Client: The target is a TusA-related sulfurtransferase from Aquificales: MSKKEEIKVEGATVPVYRFVEDGITYFEFDTSMLGPPEPMINALAVLKLLDSSDKRVIMINHKKPMGLFDKISDKYDYEIEEIDGKYKIIFKLKE

The starting binder is a nanobody: EVQLVESGGRLVRTGGSLRLSCAASGFTFSTADMGWFRQAPGKEREVVAAINVGSGPTWHADFVKGRFTISRDNAKNTVYLQMNSLKPEDTAVYYCAALKYLGPGTRRYRLYWGQGTQVTVSS

Modelled complex:
Amino acid sequence: MSKKEEIKVEGATVPVYRFVEDGITYFEFDTSMLGPPEPMINALAVLKLLDSSDKRVIMINHKKPMGLFDKISDKYDYEIEEIDGKYKIIFKLKE
Amino acid sequence: EVQLVESGGRLVRTGGSLRLSCAASGFTFSTADMGWFRQAPGKEREVVAAINVGSGPTWHADFVKGRFTISRDNAKNTVYLQMNSLKPEDTAVYYCAALKYLGPGTRRYRLYWGQGTQVTVSS
């Protein structure tokens, strides 16, 4: 796993970190202390970086954002893990 | 196959109350998060309320907080939306949604939708 590096992402209002693990590039951000519309704004901005199958986005959030899932399910698949009362959501391009 | 069938939508007066129901089949109901969305004419669909798996925590959008209550009855495979103090702005098609885990093979989740039920709130 490479060292996490903060990157600038147009439209994001929270820090976004990039790292590589086992050939997969991850973009990670945390909106767990924020309320609407901030989690949606940040997720949509960072998801634009998903342009290939070797990339993933990690969102840390305080709830499962069904509104986001409704908006993006045509383009992305997602996995959800509950960690310490928060949710770690991992997005990837469909197929 | 996942099926969600909403019922209970009708015309009501401002200040009135209404209870929506969503009957679910084709999956293990108790293991899915459930939600209610709505779509008003000319607006994007928006989440109204959600309830976690089992009898877990609930969440309600700020614009309905204190007026609407989501609940579930796992024995009846049914999710409800109790709507009180209705306003004309609540007029919309209301959709039941299920967030279902697709299993350890894929580890993915998917949203499934009902056909919707119309709620109209008159002055």

Where do they meet?

Consultant: The site covers the target's loop residues Lys63 and Lys64, a helical stretch from Met66 to Lys71, and a strand from Tyr78 to Glu81. The nanobody's framework lies against the helix, CDR1 and CDR2 reach the loop, and CDR3 spans helix and strand. Numbering runs sequentially along each chain, not by an antibody scheme. All structures and outcomes here come from computational predictions assessed at the interface, not from measurements.

Client: What does Leu99→Ile do? That binder leucine, in CDR3, rests against the target's Met66 and Phe69.

Consultant: Predicted binding is much weaker than for the start, and no reliable bound arrangement emerges. Isoleucine is just as hydrophobic but branches closer to the backbone, so this spot is probably sensitive to shape.

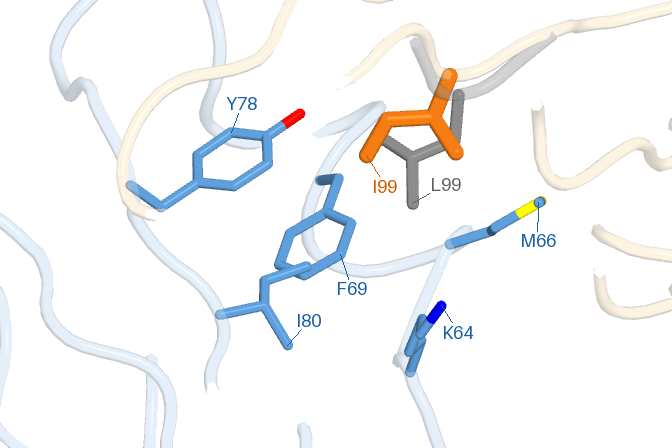
Leu99→Ile overlaid on the earlier pose, with the old side chain gray, the new one orange, and target residues including Met66 and Phe69 blue. These views use one predicted model apiece and draw its polar contacts as dashes; the text goes by what most predictions agree on, which may be fewer bonds.

Client: And Leu102→Ile, at a CDR3 position with no steady target contact?

Consultant: It ranks better and becomes the current lead. Ile102 also stays off the target, but the binder's Arg107, Arg108 and Leu111 gain contacts with target Glu81, Glu79 and Met66, respectively. The swap may act indirectly, by changing how CDR3 sits.

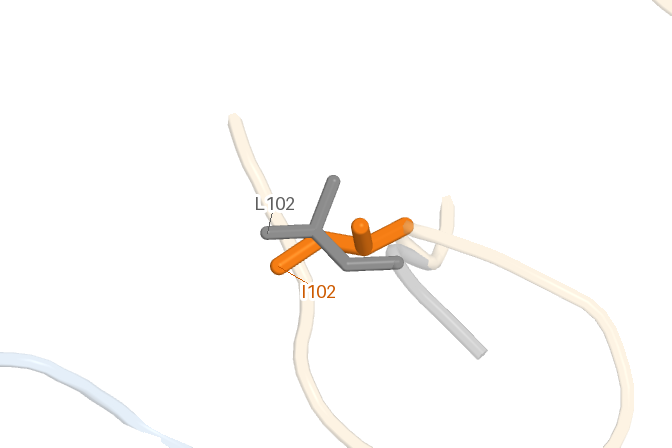
Leu102→Ile, with no target residue near enough to draw.

Client: The binder's Asp33, in CDR1, forms a salt bridge with target Lys64. What about Asp33→Arg?

Consultant: That is expected to reduce affinity sharply, and the binder cannot be placed with confidence. A likely cause is that a positive side chain now faces the lysine, turning attraction into repulsion.

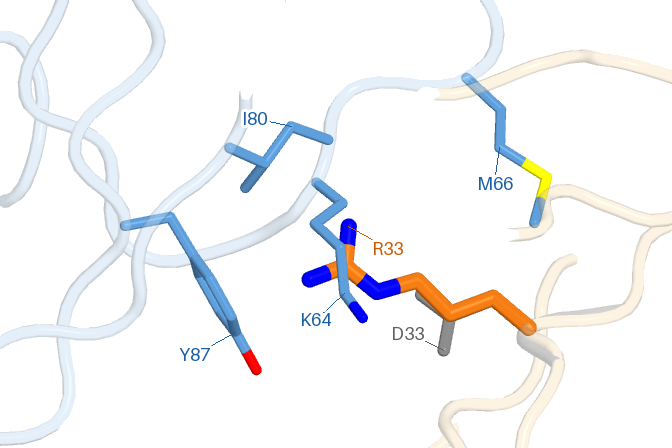
Asp33→Arg overlaid on the earlier pose, near target Lys64 and Met66.

Client: How does Asp33→Asn + Lys100→Leu fare? Unlike Asp33, the binder's Lys100 in CDR3 has no regular partner on the target.

Consultant: It ranks far worse than the current lead, with no dependable pose. Asparagine keeps aspartate's size without its charge, so losing the salt bridge is a plausible reason, but either swap could be responsible.

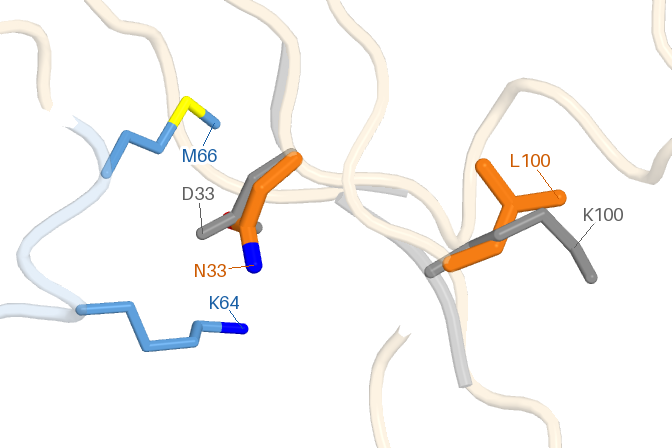
Asp33→Asn + Lys100→Leu overlaid on the earlier pose, with target Lys64 and Met66.

Client: In CDR2, Asn52 only grazes the target's Tyr87. What happens with Asn52→Tyr?

Consultant: The swap is predicted to stabilize the complex, and it joins Ile102 in the current lead. Tyr52 lies against target Lys64 and hydrogen bonds to its backbone. The longer, flat side chain seems to reach a loop that asparagine cannot.

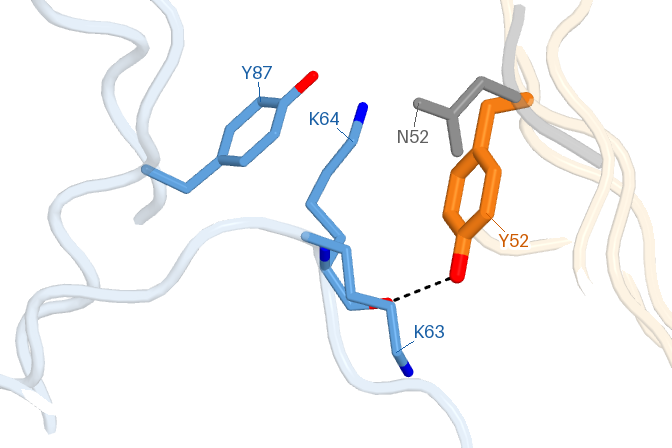
Asn52→Tyr beside target Lys63, Lys64 and Tyr87.

Client: What about Arg107→Leu in CDR3? The arginine touches target Glu79, forms a salt bridge with Glu81, and makes a backbone hydrogen bond with Ile80.

Consultant: This variant is expected to be a much weaker binder. Leu107 only brushes target Tyr78 and Glu79, while the binder's Leu99 loses target Met66 and its Arg108 loses target Glu79. Such an acidic strand probably needs a long, positive partner.

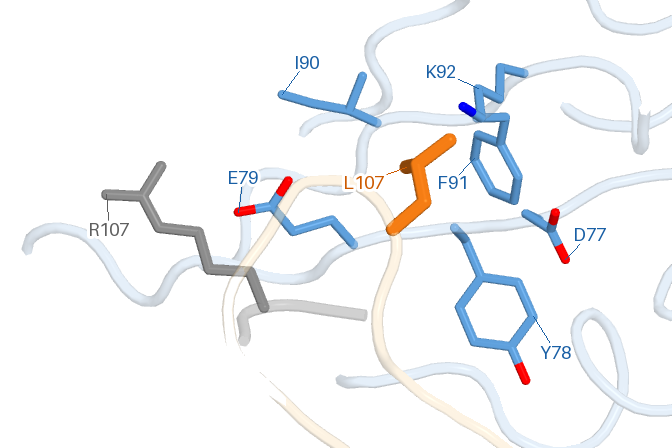
Arg107→Leu, with the old binder overlaid on the new pose, near target Asp77, Tyr78 and Glu79.

Client: And Tyr52→Asp, replacing the binder ring that sits against target Lys64?

Consultant: Predicted binding is weaker. Asp52 makes only a glancing contact with target Tyr87. The binder's Ala50 also leaves target Met66, and its Tyr109 loses a backbone hydrogen bond to target Tyr78. A negative charge near lysines sounds attractive, but aspartate appears too short to exploit it.

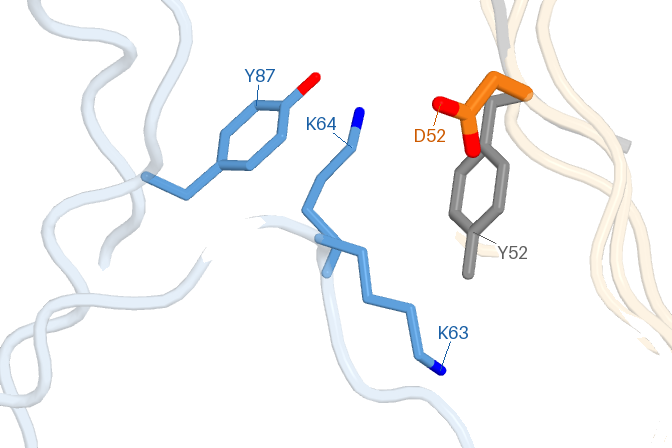
Tyr52→Asp with target Lys63, Lys64 and Tyr87.

Client: Besides that backbone bond, Tyr109 in CDR3 leans on target Tyr78 and Ile80. What does Tyr109→Arg do?

Consultant: It is predicted to destabilize the complex greatly, leaving no trustworthy pose. Those two target residues offer a largely hydrophobic surface, which presumably suits an aromatic ring better than a charged group.

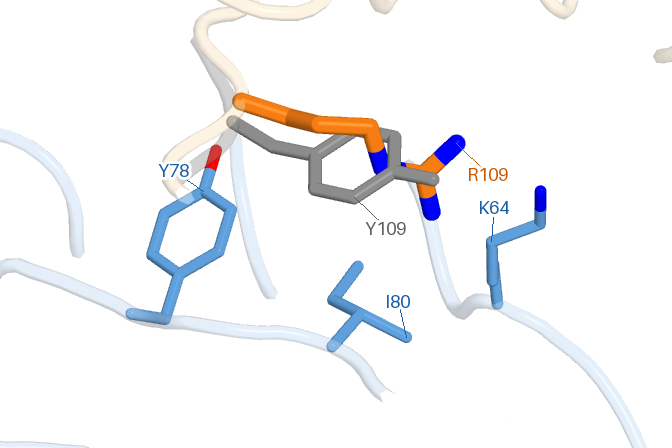
Tyr109→Arg overlaid on the earlier pose, with target Lys64, Tyr78 and Ile80.

Client: How about Tyr52→Leu, at the binder's contact with target Lys64 and its backbone?

Consultant: It ranks far worse, and the binder's placement becomes uncertain. Leucine lacks tyrosine's reach, flat ring and hydroxyl, which suggests that hydrophobicity alone is not enough beside this loop.

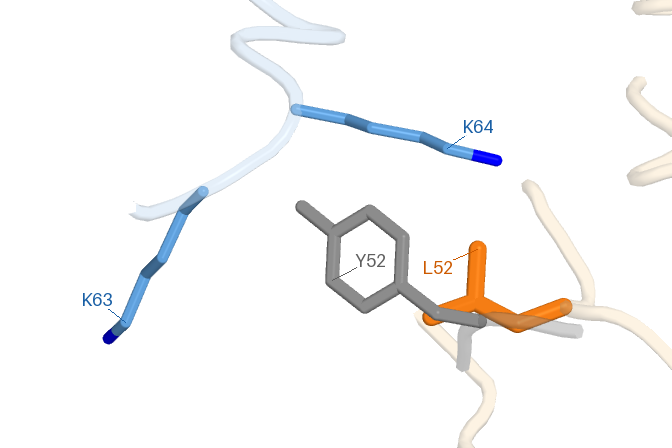
Tyr52→Leu beside target Lys63 and Lys64.

Client: And Tyr109→Ser, where the binder meets target Tyr78 and Ile80?

Consultant: That is expected to reduce affinity. Ser109 keeps both the backbone hydrogen bond and the contact with target Tyr78, but no longer reaches Ile80. The ring therefore seems to add useful packing on top of the backbone pairing.

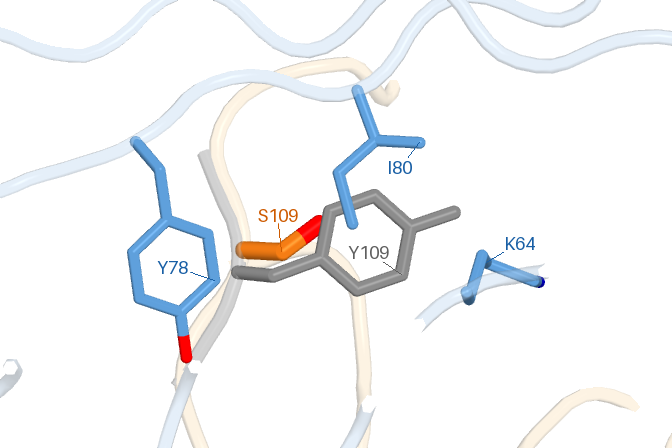
Tyr109→Ser with target Lys64, Tyr78 and Ile80.

Client: Met34 in CDR1 hardly touches target Met66. What comes of Met34→Asp?

Consultant: Predicted binding is far weaker. Asp34 has the same marginal contact, but its neighbours rearrange: binder Tyr52 moves from target Lys64 to Lys63, for example, and binder Ala50 loses target Met66. Position 34 usually points into the nanobody's core, so a charge there may disturb the fold beneath the loops.

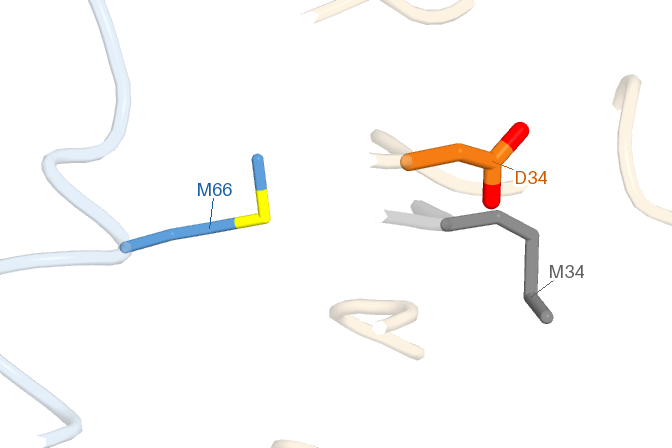
Met34→Asp near target Met66.

Client: What about Asp33→Arg + Tyr109→Asn? Those binder positions hold the salt bridge to target Lys64 and the contacts with target Tyr78 and Ile80.

Consultant: The pair ranks far worse, with no convincing bound structure. Asp33→Arg has a similar effect alone in an earlier lead and may be enough to explain this, so the asparagine's share is unknown.

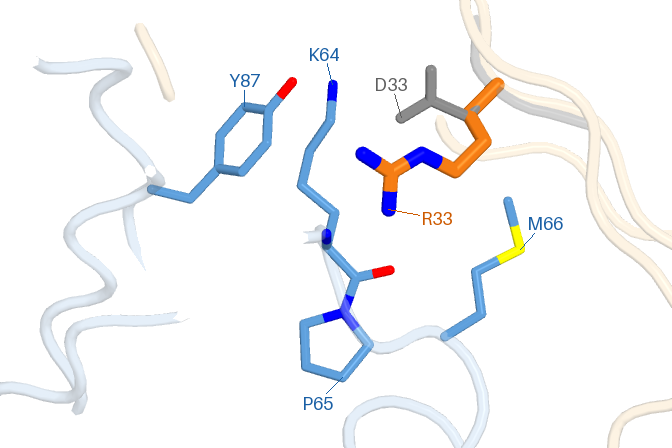
Asp33→Arg overlaid on the earlier pose, near target Lys64, Pro65 and Met66.

Client: And Tyr52→Asp + Arg107→Ile, changing binder residues that engage the target's Lys64 and its strand from Glu79 to Glu81?

Consultant: Together they are expected to make a much weaker binder. Asp52 just skims target Tyr87, and Ile107 has no lasting contact. Loosening both the loop and the strand probably explains it, although the isoleucine's effect is not isolated.

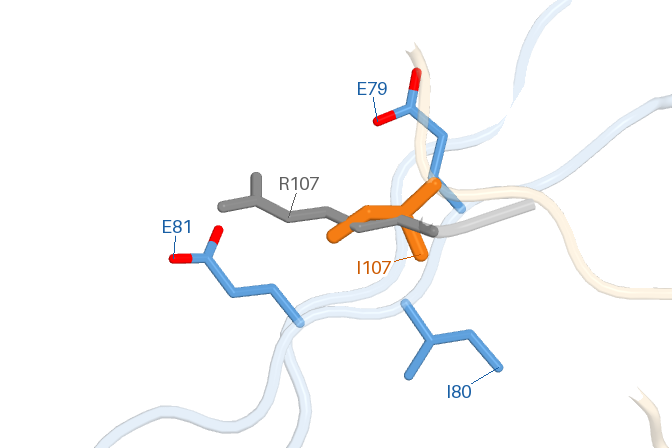
Arg107→Ile with target Glu79, Ile80 and Glu81.

Client: Arg110 in CDR3 has just a faint contact with target Tyr78. What does Arg110→Met do?

Consultant: It is predicted to destabilize the complex severely. Met110 keeps that faint contact and no others change, so the contacts do not explain the result.

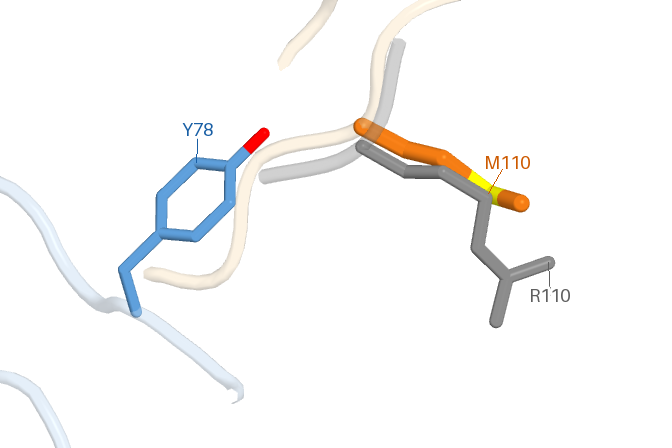
Arg110→Met near target Tyr78.

Client: How does Leu99→Phe + Arg108→Phe fare? In the current lead, Leu99 nestles against target Lys64, Met66 and Phe69, while Arg108 forms a salt bridge with target Asp77 and touches Glu79.

Consultant: Predicted binding is much weaker, and no pose is credible. One ring may crowd the hydrophobic patch while the other removes a favorable charge, but their effects cannot be separated.

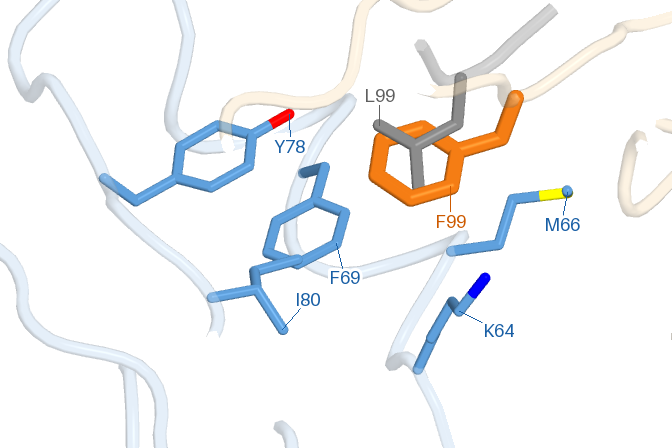
Leu99→Phe among target Lys64, Met66, Phe69, Tyr78 and Ile80.

Client: Ala50 in CDR2 sits against target Met66. What about Ala50→Met?

Consultant: It ranks far worse. Met50 only grazes target Pro36, Met66 and Gly67. The binder's Tyr52 shifts from target Lys64 to Lys63, and its Trp59 from target Lys63 to Pro36. The larger side chain seems to push the interface out of position.

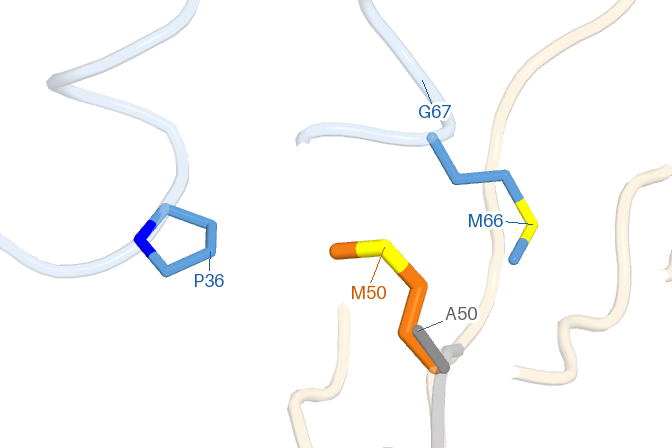
Ala50→Met, with the old binder overlaid on the new pose, near target Pro36, Met66 and Gly67.

Client: And Asp33→Tyr, at the binder's salt bridge with target Lys64?

Consultant: A large drop in affinity is expected, with no reliable pose to inspect. Tyrosine adds bulk and removes the charge. Every variant lacking Asp33 fares badly, which points to a need for a small acidic residue there.

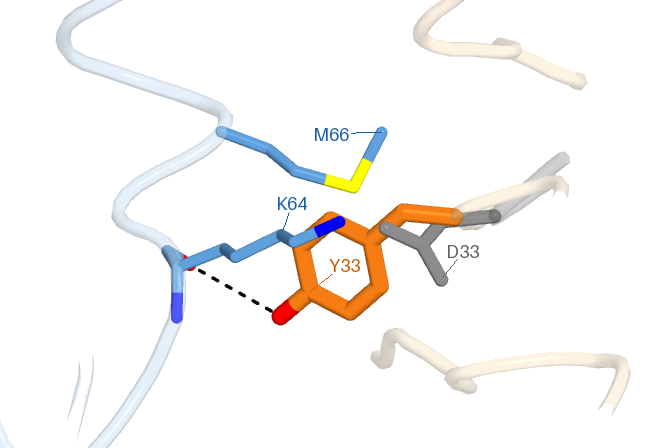
Asp33→Tyr beside target Lys64 and Met66.

Client: What does Tyr52→Trp do? In the current lead, that tyrosine contacts target Lys64 and bonds to its backbone.

Consultant: The variant is expected to be a far weaker binder. Trp52 rests on target Lys63 instead, binder Trp59 moves to target Pro36, and binder Tyr109 loses its backbone bond to target Tyr78. The double ring is probably too bulky to take tyrosine's place.

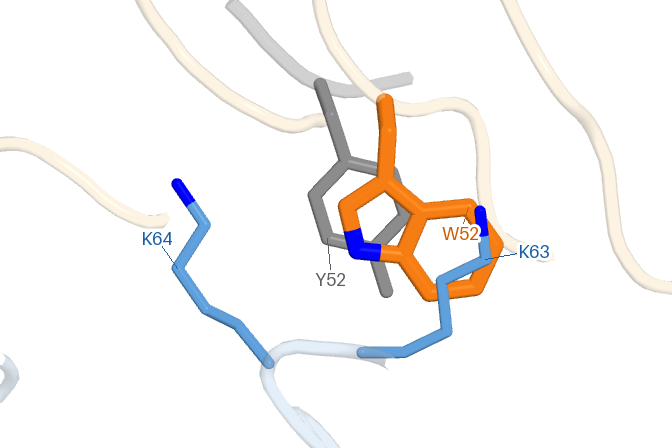
Tyr52→Trp beside target Lys63 and Lys64.

Client: What about Pro57→Ser + Tyr101→Ser, in CDR2 and CDR3? Neither original residue touches the target consistently.

Consultant: The pair is expected to enhance affinity, and this variant becomes the current lead. Neither serine makes a steady contact. Binder Tyr52 trades target Lys64, hydrogen bond included, for Lys63, and binder Ala50 leaves target Met66. Similar shifts occur in variants that rank worse, so they do not explain the gain. Loop shape or flexibility may matter, and neither swap can be credited alone.

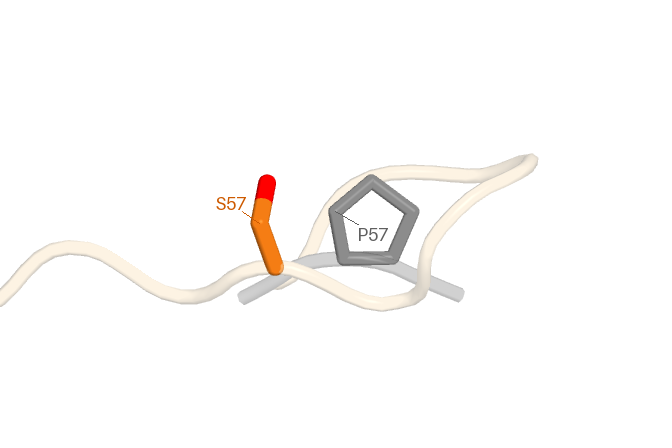
Pro57→Ser, with no target residue near enough to draw.

Client: Which design is best overall?

Consultant: The one carrying Asn52→Tyr + Pro57→Ser + Tyr101→Ser + Leu102→Ile. It ranks far better than the start and has a confidently predicted interface: EVQLVESGGRLVRTGGSLRLSCAASGFTFSTADMGWFRQAPGKEREVVAAIYVGSGSTWHADFVKGRFTISRDNAKNTVYLQMNSLKPEDTAVYYCAALKSIGPGTRRYRLYWGQGTQVTVSS

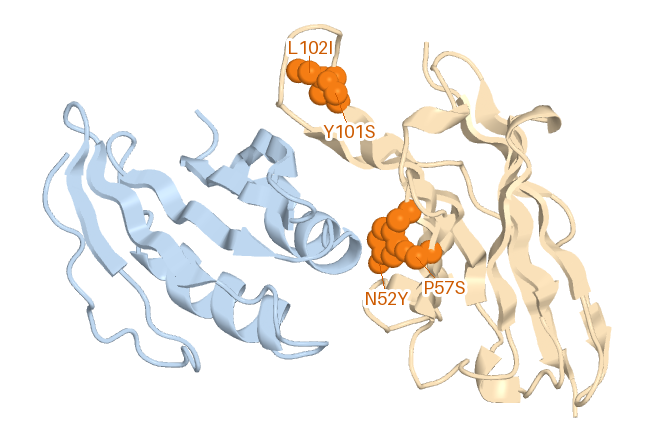
The whole final complex, with the target pale blue, the binder pale orange, and side chains that differ from the start as orange spheres.

Client: So what does this target want from a binder?

Consultant: The predictions favor a closely fitted hydrophobic centre with complementary charges around it. The binder's Leu99 and Leu111 cover target Met66 and Phe69. Framework residues Phe37, Val47 and Trp113 lie along the same helical stretch, while Glu44 and Arg45 pair with target Lys71 and Asp70, though no variant tests the framework or Leu111.

At the target's lysine loop, the predictions favor a small acid at binder position 33 and tyrosine at 52. That tyrosine's size and shape may count for more than its hydrogen bond, which the best design lacks. Along the target's strand, they favor backbone pairing through binder positions 107 and 109, with arginine at 107 for target Glu81 and tyrosine at 109 for target Tyr78 and Ile80.

In the binder, they argue against removing the charges at 33 and 107, adding bulk at 50, reshaping Leu99, or replacing either tyrosine. Positions with little direct contact deserve care too: the predictions favor keeping Met34 and Arg110, along with isoleucine at 102 and the serines at 57 and 101 as a pair.